Target sequence: MVKKRQILVIGHNTNGCTPEHEKIAYDVGMEIAKSNSVLICGGLGGVMTAAAHGASDGGGLTIGIIPQNDPSMANEFCDIVIPTGMGLARDFLNALSADGVIIIGGGSGTLSETAAAYMYKKPMVAIRNLGGPVVPFIDGFIDQRENVKIIGVDTAQEAVKKILELITA
Starting binder sequence: GVFNAFLDEDDSDNELFAKFVLAAVEYLNPDDKDDKKELRKFMEKVLERIDAEDSPEQAERAREFLAQ

Computed backbone of the complex, before any changes:
Amino acid sequence: MVKKRQILVIGHNTNGCTPEHEKIAYDVGMEIAKSNSVLICGGLGGVMTAAAHGASDGGGLTIGIIPQNDPSMANEFCDIVIPTGMGLARDFLNALSADGVIIIGGGSGTLSETAAAYMYKKPMVAIRNLGGPVVPFIDGFIDQRENVKIIGVDTAQEAVKKILELITA
Amino acid sequence: GVFNAFLDEDDSDNELFAKFVLAAVEYLNPDDKDDKKELRKFMEKVLERIDAEDSPEQAERAREFLAQ
């Protein structure tokens, strides 16, 4: 049995998610599936739904790790749903579960997952020009520890190619 | 504590929240048990500085973590 890479996709929930976010997230999910990697997401709306949808259409395995204790709260594209009941702390679990992280815009939850991934020293890429609180950290570091640089990219294909390169380096 | 040296008076709410989460991750998996009290004090100080009116989700997330 070959261990598959686990790639976390993070970004806006339903609020703040635009058609541009959805298109890029879907394409990222599709590219993750094509790379024979597993998609991990927060299992809810917006970027999470779009990425899981793209990975599902690409024939990939999708895992939703959700903050609720009710698995029915996950979006319809998650093959495996892990209800945590952990509320806010579920963000740290998402980051820890990843071999690498792809950031698509986002809000406070996305910033939480990004900062946690930084502490866990996970490779990270972010799609440029999508806004949100991660923007100041793109192509840089969150703090003086310089644990991991957040690599900016422009397209879904670049994001998946780059994250896979960083994971294997 | 150690984290007081990382707070900048010019930090935005996003920068403050990021620093809160960095401390929170360390708090849950401390490499040095002696730092746990200082990490909590740092997180409490950061929460006090986050403008809850401008950044209500970040303030709520930080508050919920500290209530655990």

The target is a Rossmann fold nucleotide-binding protein from archaea, and the binder is a 68-residue minibinder. Every structure and binding outcome described here is computed from predicted complexes; none is measured.

The target site is a largely hydrophobic surface with charges at its edges. Leu88, Asp91 and Phe92 lie on one helical stretch, and Ser108, Leu111, Ser112, Ala115, Ala116, Tyr118, Met119 and Tyr120 on others. Loop residues Pro133, Ile142, Asp143 and Arg145 flank them. The binder covers this surface mainly with helix 1, where Phe17, Val21, Leu22, Val25 and Leu28 face the target. Helix 3 adds Glu57, Gln58, Arg61 and Phe65, and the N-terminal loop places Phe3 against target Arg145.

The first variant carries E26V + N29M + A62I. In the starting design, Glu26 on helix 1 forms a salt bridge with target Arg145, while Asn29, in the loop after that helix, and Ala62 on helix 3 have no steady target contact. All told, the E26V + N29M + A62I variant is predicted to bind the target far more weakly, so the start remains the parent sequence. The predicted complex is too uncertain for its new contacts to be read. Valine cannot replace the charge pairing, but the three swaps cannot be separated.

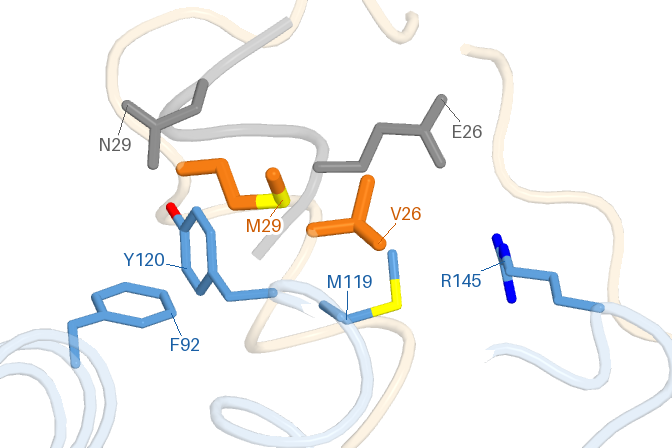
Close-up of E26V and N29M near target Phe92, Met119, Tyr120 and Arg145, with old side chains gray, new ones orange and target residues blue. Dashes in these pictures mark polar contacts in a single prediction; the description keeps to bonds found in a majority of the models.

The next variant is L22M alone. Leu22, mid-helix 1, packs against target Ala115, Tyr118, Met119, Ile142 and Asp143. Seemingly, the variant's predicted affinity for the target is higher than the parent's, and L22M is carried forward. Met22 keeps all of these contacts except Ala115. Glu26 gives up its salt bridge with Arg145 and rests on Met119 instead. A plausible reason is that methionine's flexible side chain suits this mixed surface.

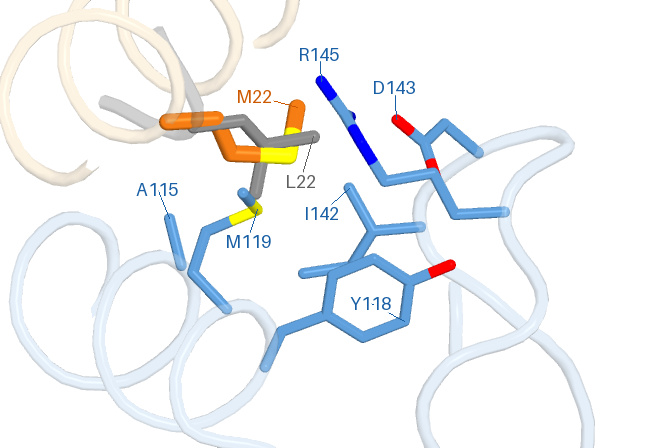
Close-up of L22M beside target Ala115, Tyr118, Met119, Ile142, Asp143 and Arg145.

G1S + A18V + E57D follows. Gly1 touches nothing on the target, Ala18 on helix 1 only grazes Leu111 and Ala115, and Glu57 on helix 3 hydrogen-bonds to Ser108. Versus the parent sequence, G1S + A18V + E57D is predicted to bind better, and all three swaps are kept. Val18 now packs against Leu111 and Phe137, whereas Asp57 has only a marginal contact with Ser108. The larger hydrophobic side chain at 18 may help, though the swaps are not tested apart.

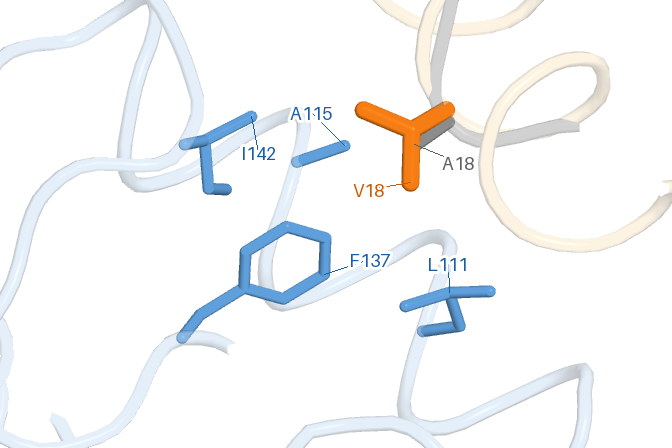
Close-up of A18V with target Leu111, Ala115, Phe137 and Ile142.

N29Q returns to the loop after helix 1, where Asn29 makes no steady target contact. Relative to the parent sequence, N29Q is predicted to weaken the association with the target greatly, and it is dropped. Gln29 makes only slight contact with Tyr120, and Phe20 loses its packing on Leu88. The contacts do not explain so large a drop.

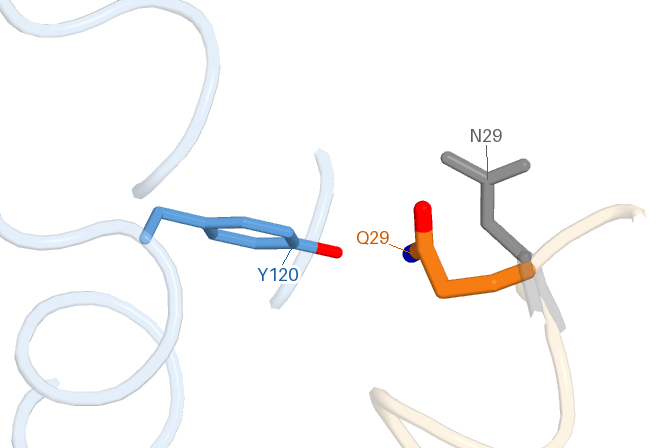
Close-up of N29Q near target Tyr120.

The N14F + V21S + M22L + R61M variant alters three helix 1 positions and one on helix 3. Asn14 packs on target Leu111; Val21 on Phe92, Ser112 and Ala115; Met22 on Tyr118, Met119, Ile142 and Asp143; and Arg61 pairs with Asp91. All told, this variant is predicted to bind the target far more weakly, and the parent stands. No dependable placement emerges, so the new contacts stay unknown. Serine offers less hydrophobic surface at 21, but the loss cannot be assigned to one swap.

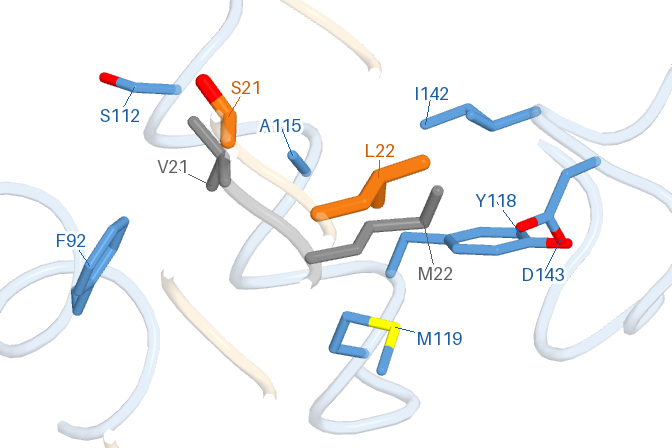
Close-up of M22L and V21S, with target Phe92, Ser112, Ala115, Tyr118, Met119, Ile142 and Asp143.

L28M changes a residue near the end of helix 1 that packs on target Phe92. Seemingly, the variant's predicted affinity is about the same as the parent's, and the swap is not carried forward. Met28 also packs on Phe92, consistent with a need for hydrophobic bulk rather than one exact shape.

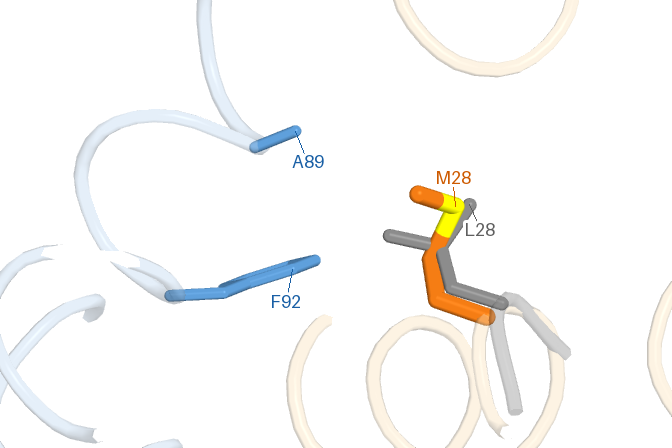
Close-up of L28M with target Ala89 and Phe92.

N4Y + F6K + E15M + K36R spans the N-terminal loop, helix 1 and helix 2. Asn4 packs on and hydrogen-bonds to target Arg145; Phe6, Glu15 and Lys36 have no steady target contact in the parent. Versus the parent sequence, the combination is predicted to bind better, and all four swaps are carried forward. Met15 gains packing on Phe137, while Tyr4, Lys6 and Arg36 touch nothing on the target, and Glu26 leaves Met119. Replacing a charged side chain with a hydrophobic one beside Phe137 is a likely contributor, not an isolated cause.

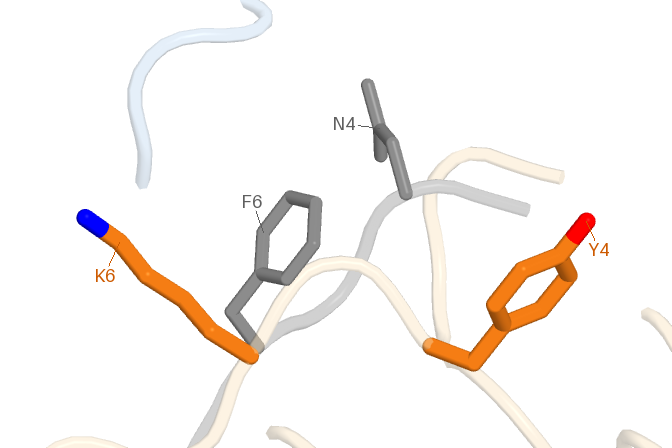
Close-up of N4Y and F6K, with the old binder laid onto the new pose and no target residue close enough to be drawn.

F17K + F20M + D57E comes next. On helix 1, Phe17 packs on target Ser108 and Ser112 and Phe20 on Leu88; Asp57 only skims Ser108. Relative to the parent sequence, this variant is predicted to weaken the association greatly, and it is set aside. The modelled interface is not reliable enough to assign contacts. Exchanging an aromatic ring for a charged lysine probably costs hydrophobic packing, although F20M may matter too.

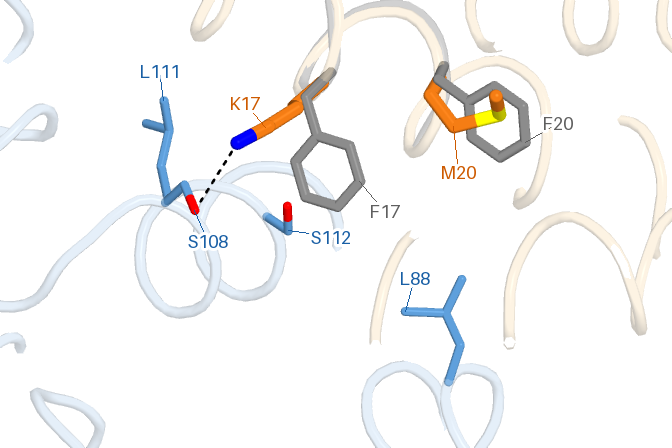
Close-up of F17K and F20M around target Leu88, Ser108, Leu111 and Ser112.

F17L + F20I + V21S + R61M tests smaller side chains on helix 1. Here Phe17 packs on target Ser108 and Ser112, Phe20 on Leu88, and Val21 on Leu88, Phe92, Ser112 and Ala115; Arg61 forms a salt bridge with Asp91 and a hydrogen bond to Ser112. All told, the variant is predicted to bind the target more weakly, and the parent is retained. Leu17 keeps only Ser108, Ile20 loses Leu88, and Ser21 exchanges its broad packing for contact with Ser112 alone. Met61 packs on Leu88, Ser108 and Gly109. Reduced hydrophobic coverage by helix 1 fits the result.

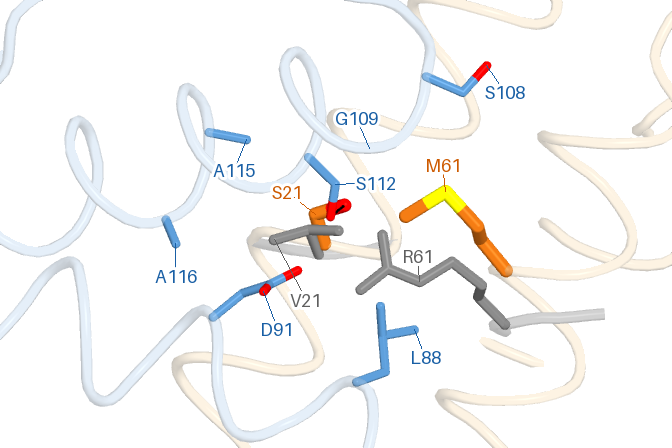
Close-up of R61M and V21S with target Leu88, Asp91, Ser108, Gly109, Ser112, Ala115 and Ala116.

R61D isolates the helix 3 position that pairs with target Asp91 and hydrogen-bonds to Ser112. Seemingly, the variant's predicted affinity is about the same as the parent's, and Arg61 stays. Asp61 loses both interactions and lies only at the edge of Leu88. The polar contacts of Arg61 therefore appear to contribute little to the prediction, even though an acid replaces a base near Asp91.

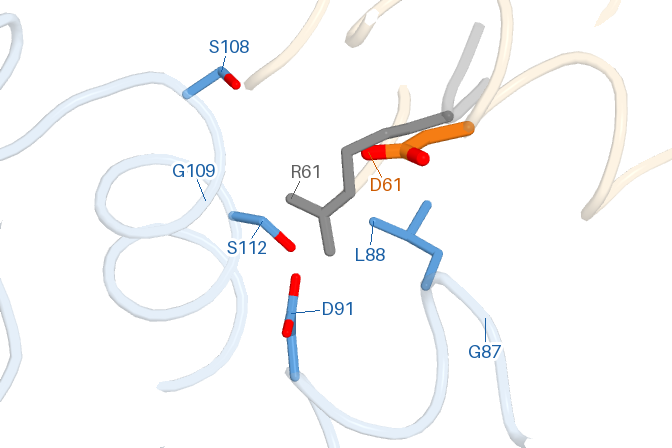
Close-up of R61D with target Gly87, Leu88, Asp91, Ser108, Gly109 and Ser112.

F3L + F17V + A24D + V25T affects the loop and helix 1. Phe3 packs on target Arg145, Phe17 on Ser108 and Ser112, Ala24 on Phe92, and Val25 on Phe92, Ala116, Met119 and Tyr120. Versus the parent sequence, this variant is predicted to bind far worse, and none of its swaps is retained. Its contacts cannot be assigned with confidence. Placing a charged aspartate near Phe92 is one plausible problem among the four changes.

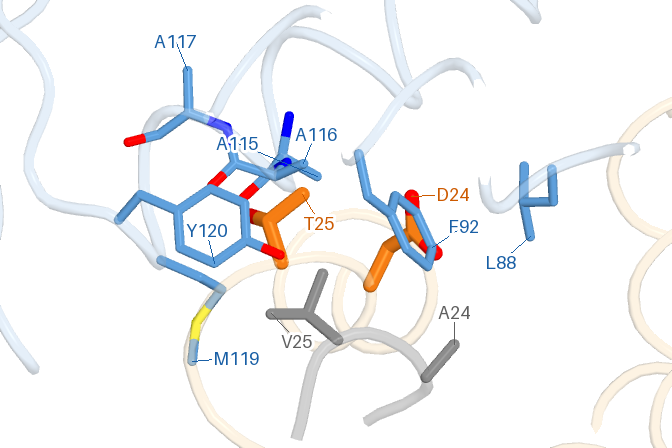
Close-up of V25T and A24D, laid onto the earlier design's pose, with target Leu88, Phe92, Ala115, Ala116, Ala117, Met119 and Tyr120.

V2K + F17Q + F20W + Q58E combines a loop swap with three interface changes. Val2 has no steady target contact, Phe17 packs on target Ser108 and Ser112, Phe20 on Leu88, and Gln58 on Ser108. Relative to the parent sequence, the variant is predicted to weaken the association greatly, leaving the parent unchanged. The binder shifts position: Gln17 only brushes the two serines, Trp20 keeps Leu88, Glu58 loses Ser108, and Arg61 loses both polar contacts. Polar glutamine is probably a poor stand-in for Phe17's hydrophobic ring.

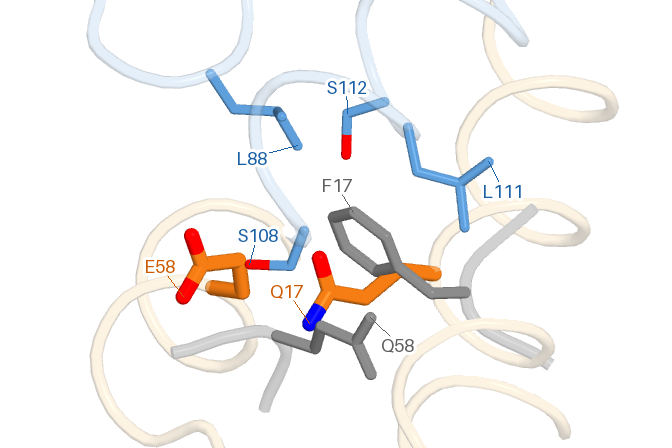
Close-up of F17Q and Q58E near target Leu88, Ser108, Leu111 and Ser112.

F20W + A24M + R61Q enlarges two helix 1 side chains. Phe20 packs on target Leu88, Ala24 on Phe92, and Arg61 contacts Asp91 and Ser112. All told, the variant is predicted to bind the target far more weakly, and it is rejected. Its placement is too uncertain to show what the new residues touch. Added bulk at 20 and 24 may crowd the helix, but no swap is isolated.

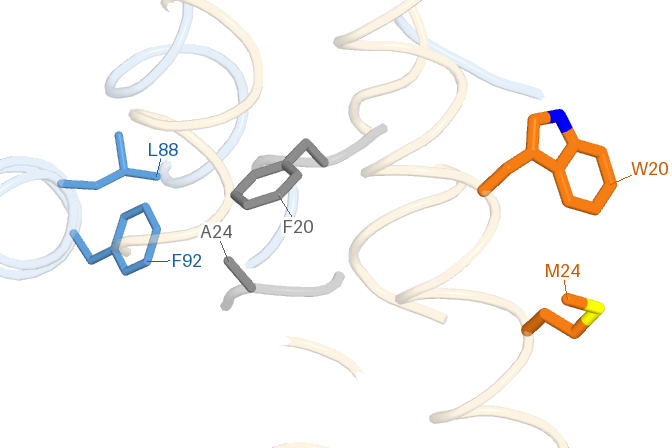
Close-up of F20W and A24M, laid onto the earlier design's pose, with target Leu88 and Phe92.

F65W tests a larger aromatic ring near the end of helix 3, where Phe65 packs on target Leu88. Seemingly, the variant's predicted affinity is lower than the parent's, so Phe65 remains. Trp65 still packs on Leu88, but Phe20 and Val21 lose that residue and Met22 loses Ile142. The larger ring may displace neighboring contacts.

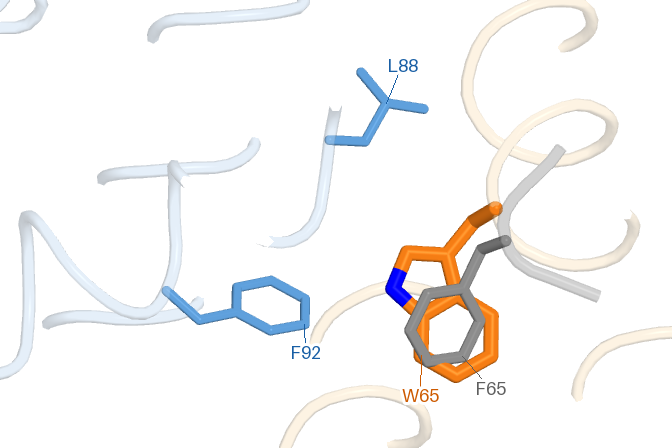
Close-up of F65W with target Leu88 and Phe92.

M15P + M22Q + L28F + R61S changes three helix 1 residues and one on helix 3. Met15 packs on target Phe137, Met22 on Tyr118, Met119 and Ile142, and Leu28 on Phe92; Arg61 contacts Asp91 and Ser112. Versus the parent sequence, the variant is predicted to bind far worse, and the parent persists. No trustworthy set of new contacts is available. Proline generally disfavors the middle of a helix, which may contribute.

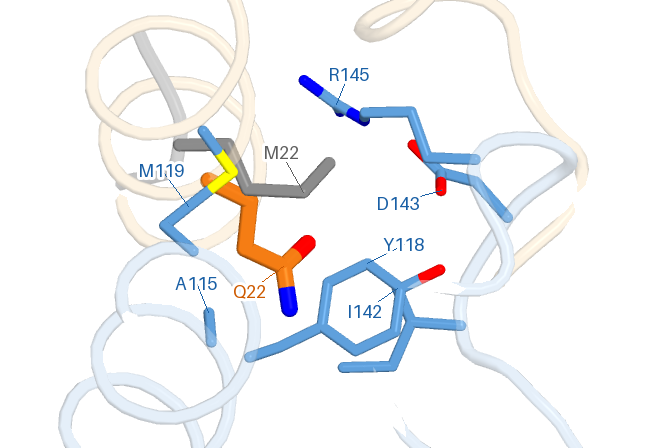
Close-up of M22Q, laid onto the earlier design's pose, with target Ala115, Tyr118, Met119, Ile142, Asp143 and Arg145.

F3Q + V21I + D57K + Q68M follows. Phe3 packs on target Arg145; Val21 packs on Leu88, Phe92, Ser112 and Ala115; Asp57 and Gln68 have only marginal contacts, with Ser108 and Gly87. Relative to the parent sequence, the combination is predicted to leave the association about unchanged, and it is not adopted. Ile21 retains its contacts and adds Ala116, while Gln3 and Lys57 make none and Met68 just reaches Met86. Isoleucine's hydrophobic surface may offset losses elsewhere.

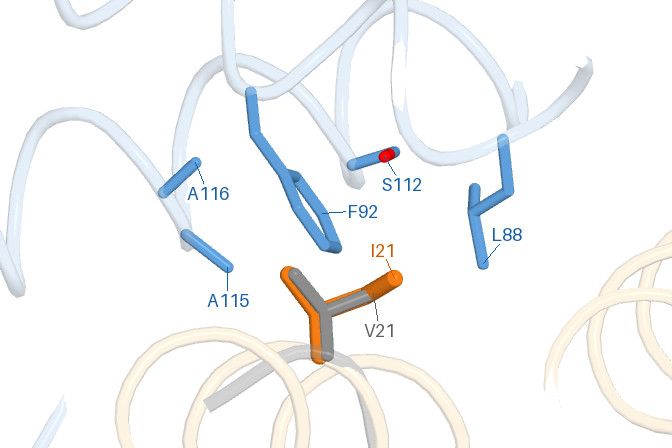
Close-up of V21I with target Leu88, Phe92, Ser112, Ala115 and Ala116.

F65D places an acid where Phe65 packs on target Leu88. All told, the variant is predicted to bind the target far more weakly, and it is discarded. Asp65 sits against Phe92, while Phe20 and Val21 lose Leu88. A charged side chain is likely a poor match for this hydrophobic patch.

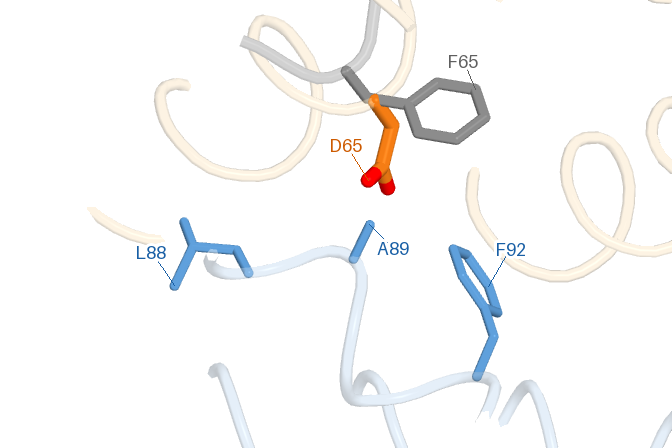
Close-up of F65D with target Leu88, Ala89 and Phe92.

N14F tests the start of helix 1 alone, where Asn14 packs on target Leu111. Seemingly, the variant's predicted affinity is far lower than the parent's, so Asn14 stays. Phe14 keeps Leu111 and adds Pro133, while Arg61 loses its hydrogen bond to Ser112. These contacts do not account for the size of the drop.

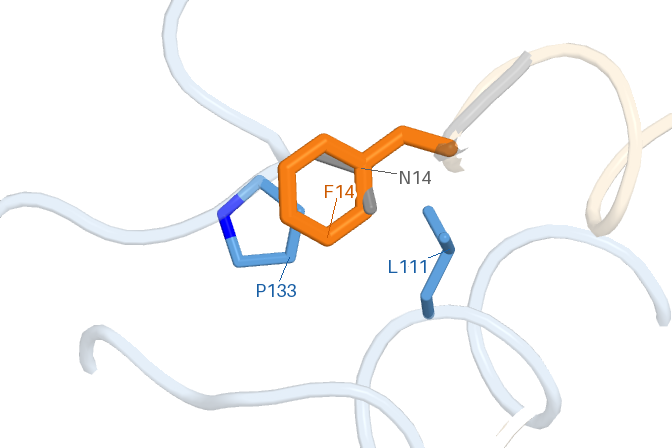
Close-up of N14F with target Leu111 and Pro133.

F3W + M22F + Q58N + R61F introduces three aromatic side chains. Phe3 packs on target Arg145, Met22 on Tyr118, Met119 and Ile142, and Gln58 on Ser108; Arg61 contacts Asp91 and Ser112. Versus the parent sequence, the variant is predicted to bind worse, and the parent is unchanged. Trp3 adds Met119, Phe22 adds Ala115 and Arg145, Asn58 hydrogen-bonds to Ser108, and Phe61 packs on Leu88 and Ser112. However, Phe20, Val21 and Phe65 all lose Leu88. Bulky rings may gain contacts locally while disturbing that shared packing.

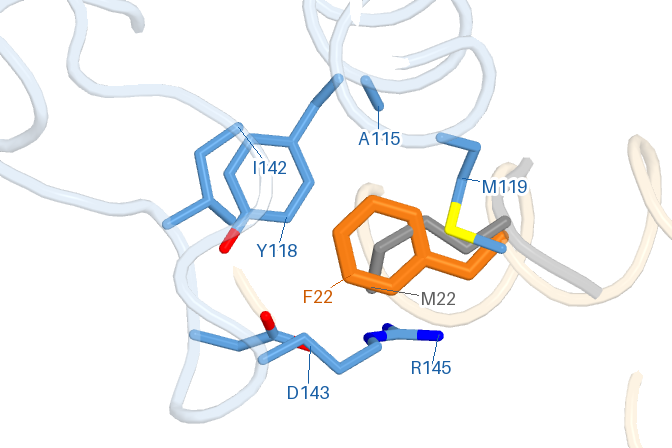
Close-up of M22F with target Ala115, Tyr118, Met119, Ile142, Asp143 and Arg145.

The best design overall is the parent carrying L22M, G1S, A18V, E57D, N4Y, F6K, E15M and K36R. It is predicted to bind far better than the start, with a confidently modelled interface.

Final binder sequence: SVFYAKLDEDDSDNMLFVKFVMAAVEYLNPDDKDDRKELRKFMEKVLERIDAEDSPDQAERAREFLAQ

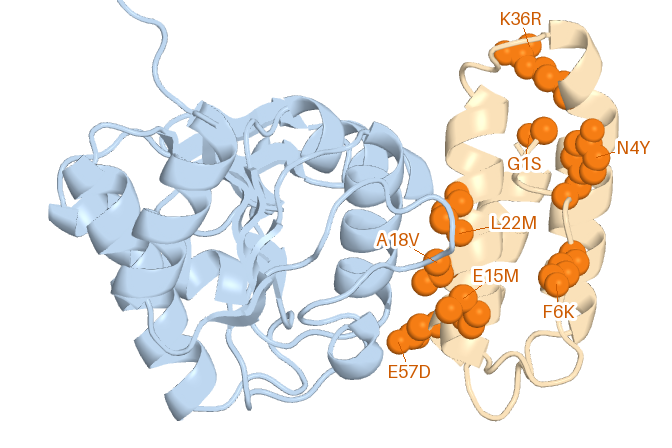
The whole final complex, with the target pale blue, the binder pale orange and the side chains that differ from the start shown as orange spheres.

For this target, the predictions favor a hydrophobic helix 1 fitted closely against Leu88, Phe92 and the Ser108–Tyr120 region. Position 22 favors methionine over leucine in the direct test. Valine at 18 and methionine at 15 accompany gains, but only within combinations. Position 21 accepts valine or isoleucine, and position 28 accepts leucine or methionine. Phenylalanine is the safest choice at 17 and 20, and small alanine at 24, although their replacements are tested only in groups.

On helix 3, position 65 favors phenylalanine: tryptophan is predicted to be worse and aspartate much worse. Arg61 is less critical than its salt bridge suggests, since aspartate alone is tolerated. Phe3's contact with Arg145 also seems dispensable in one combination. Asn14 and Asn29 are best left alone, for reasons the contacts do not reveal. The main things to avoid are charges within the hydrophobic patch, oversized rings that disturb packing on Leu88, and the assumption that more contacts mean stronger predicted binding.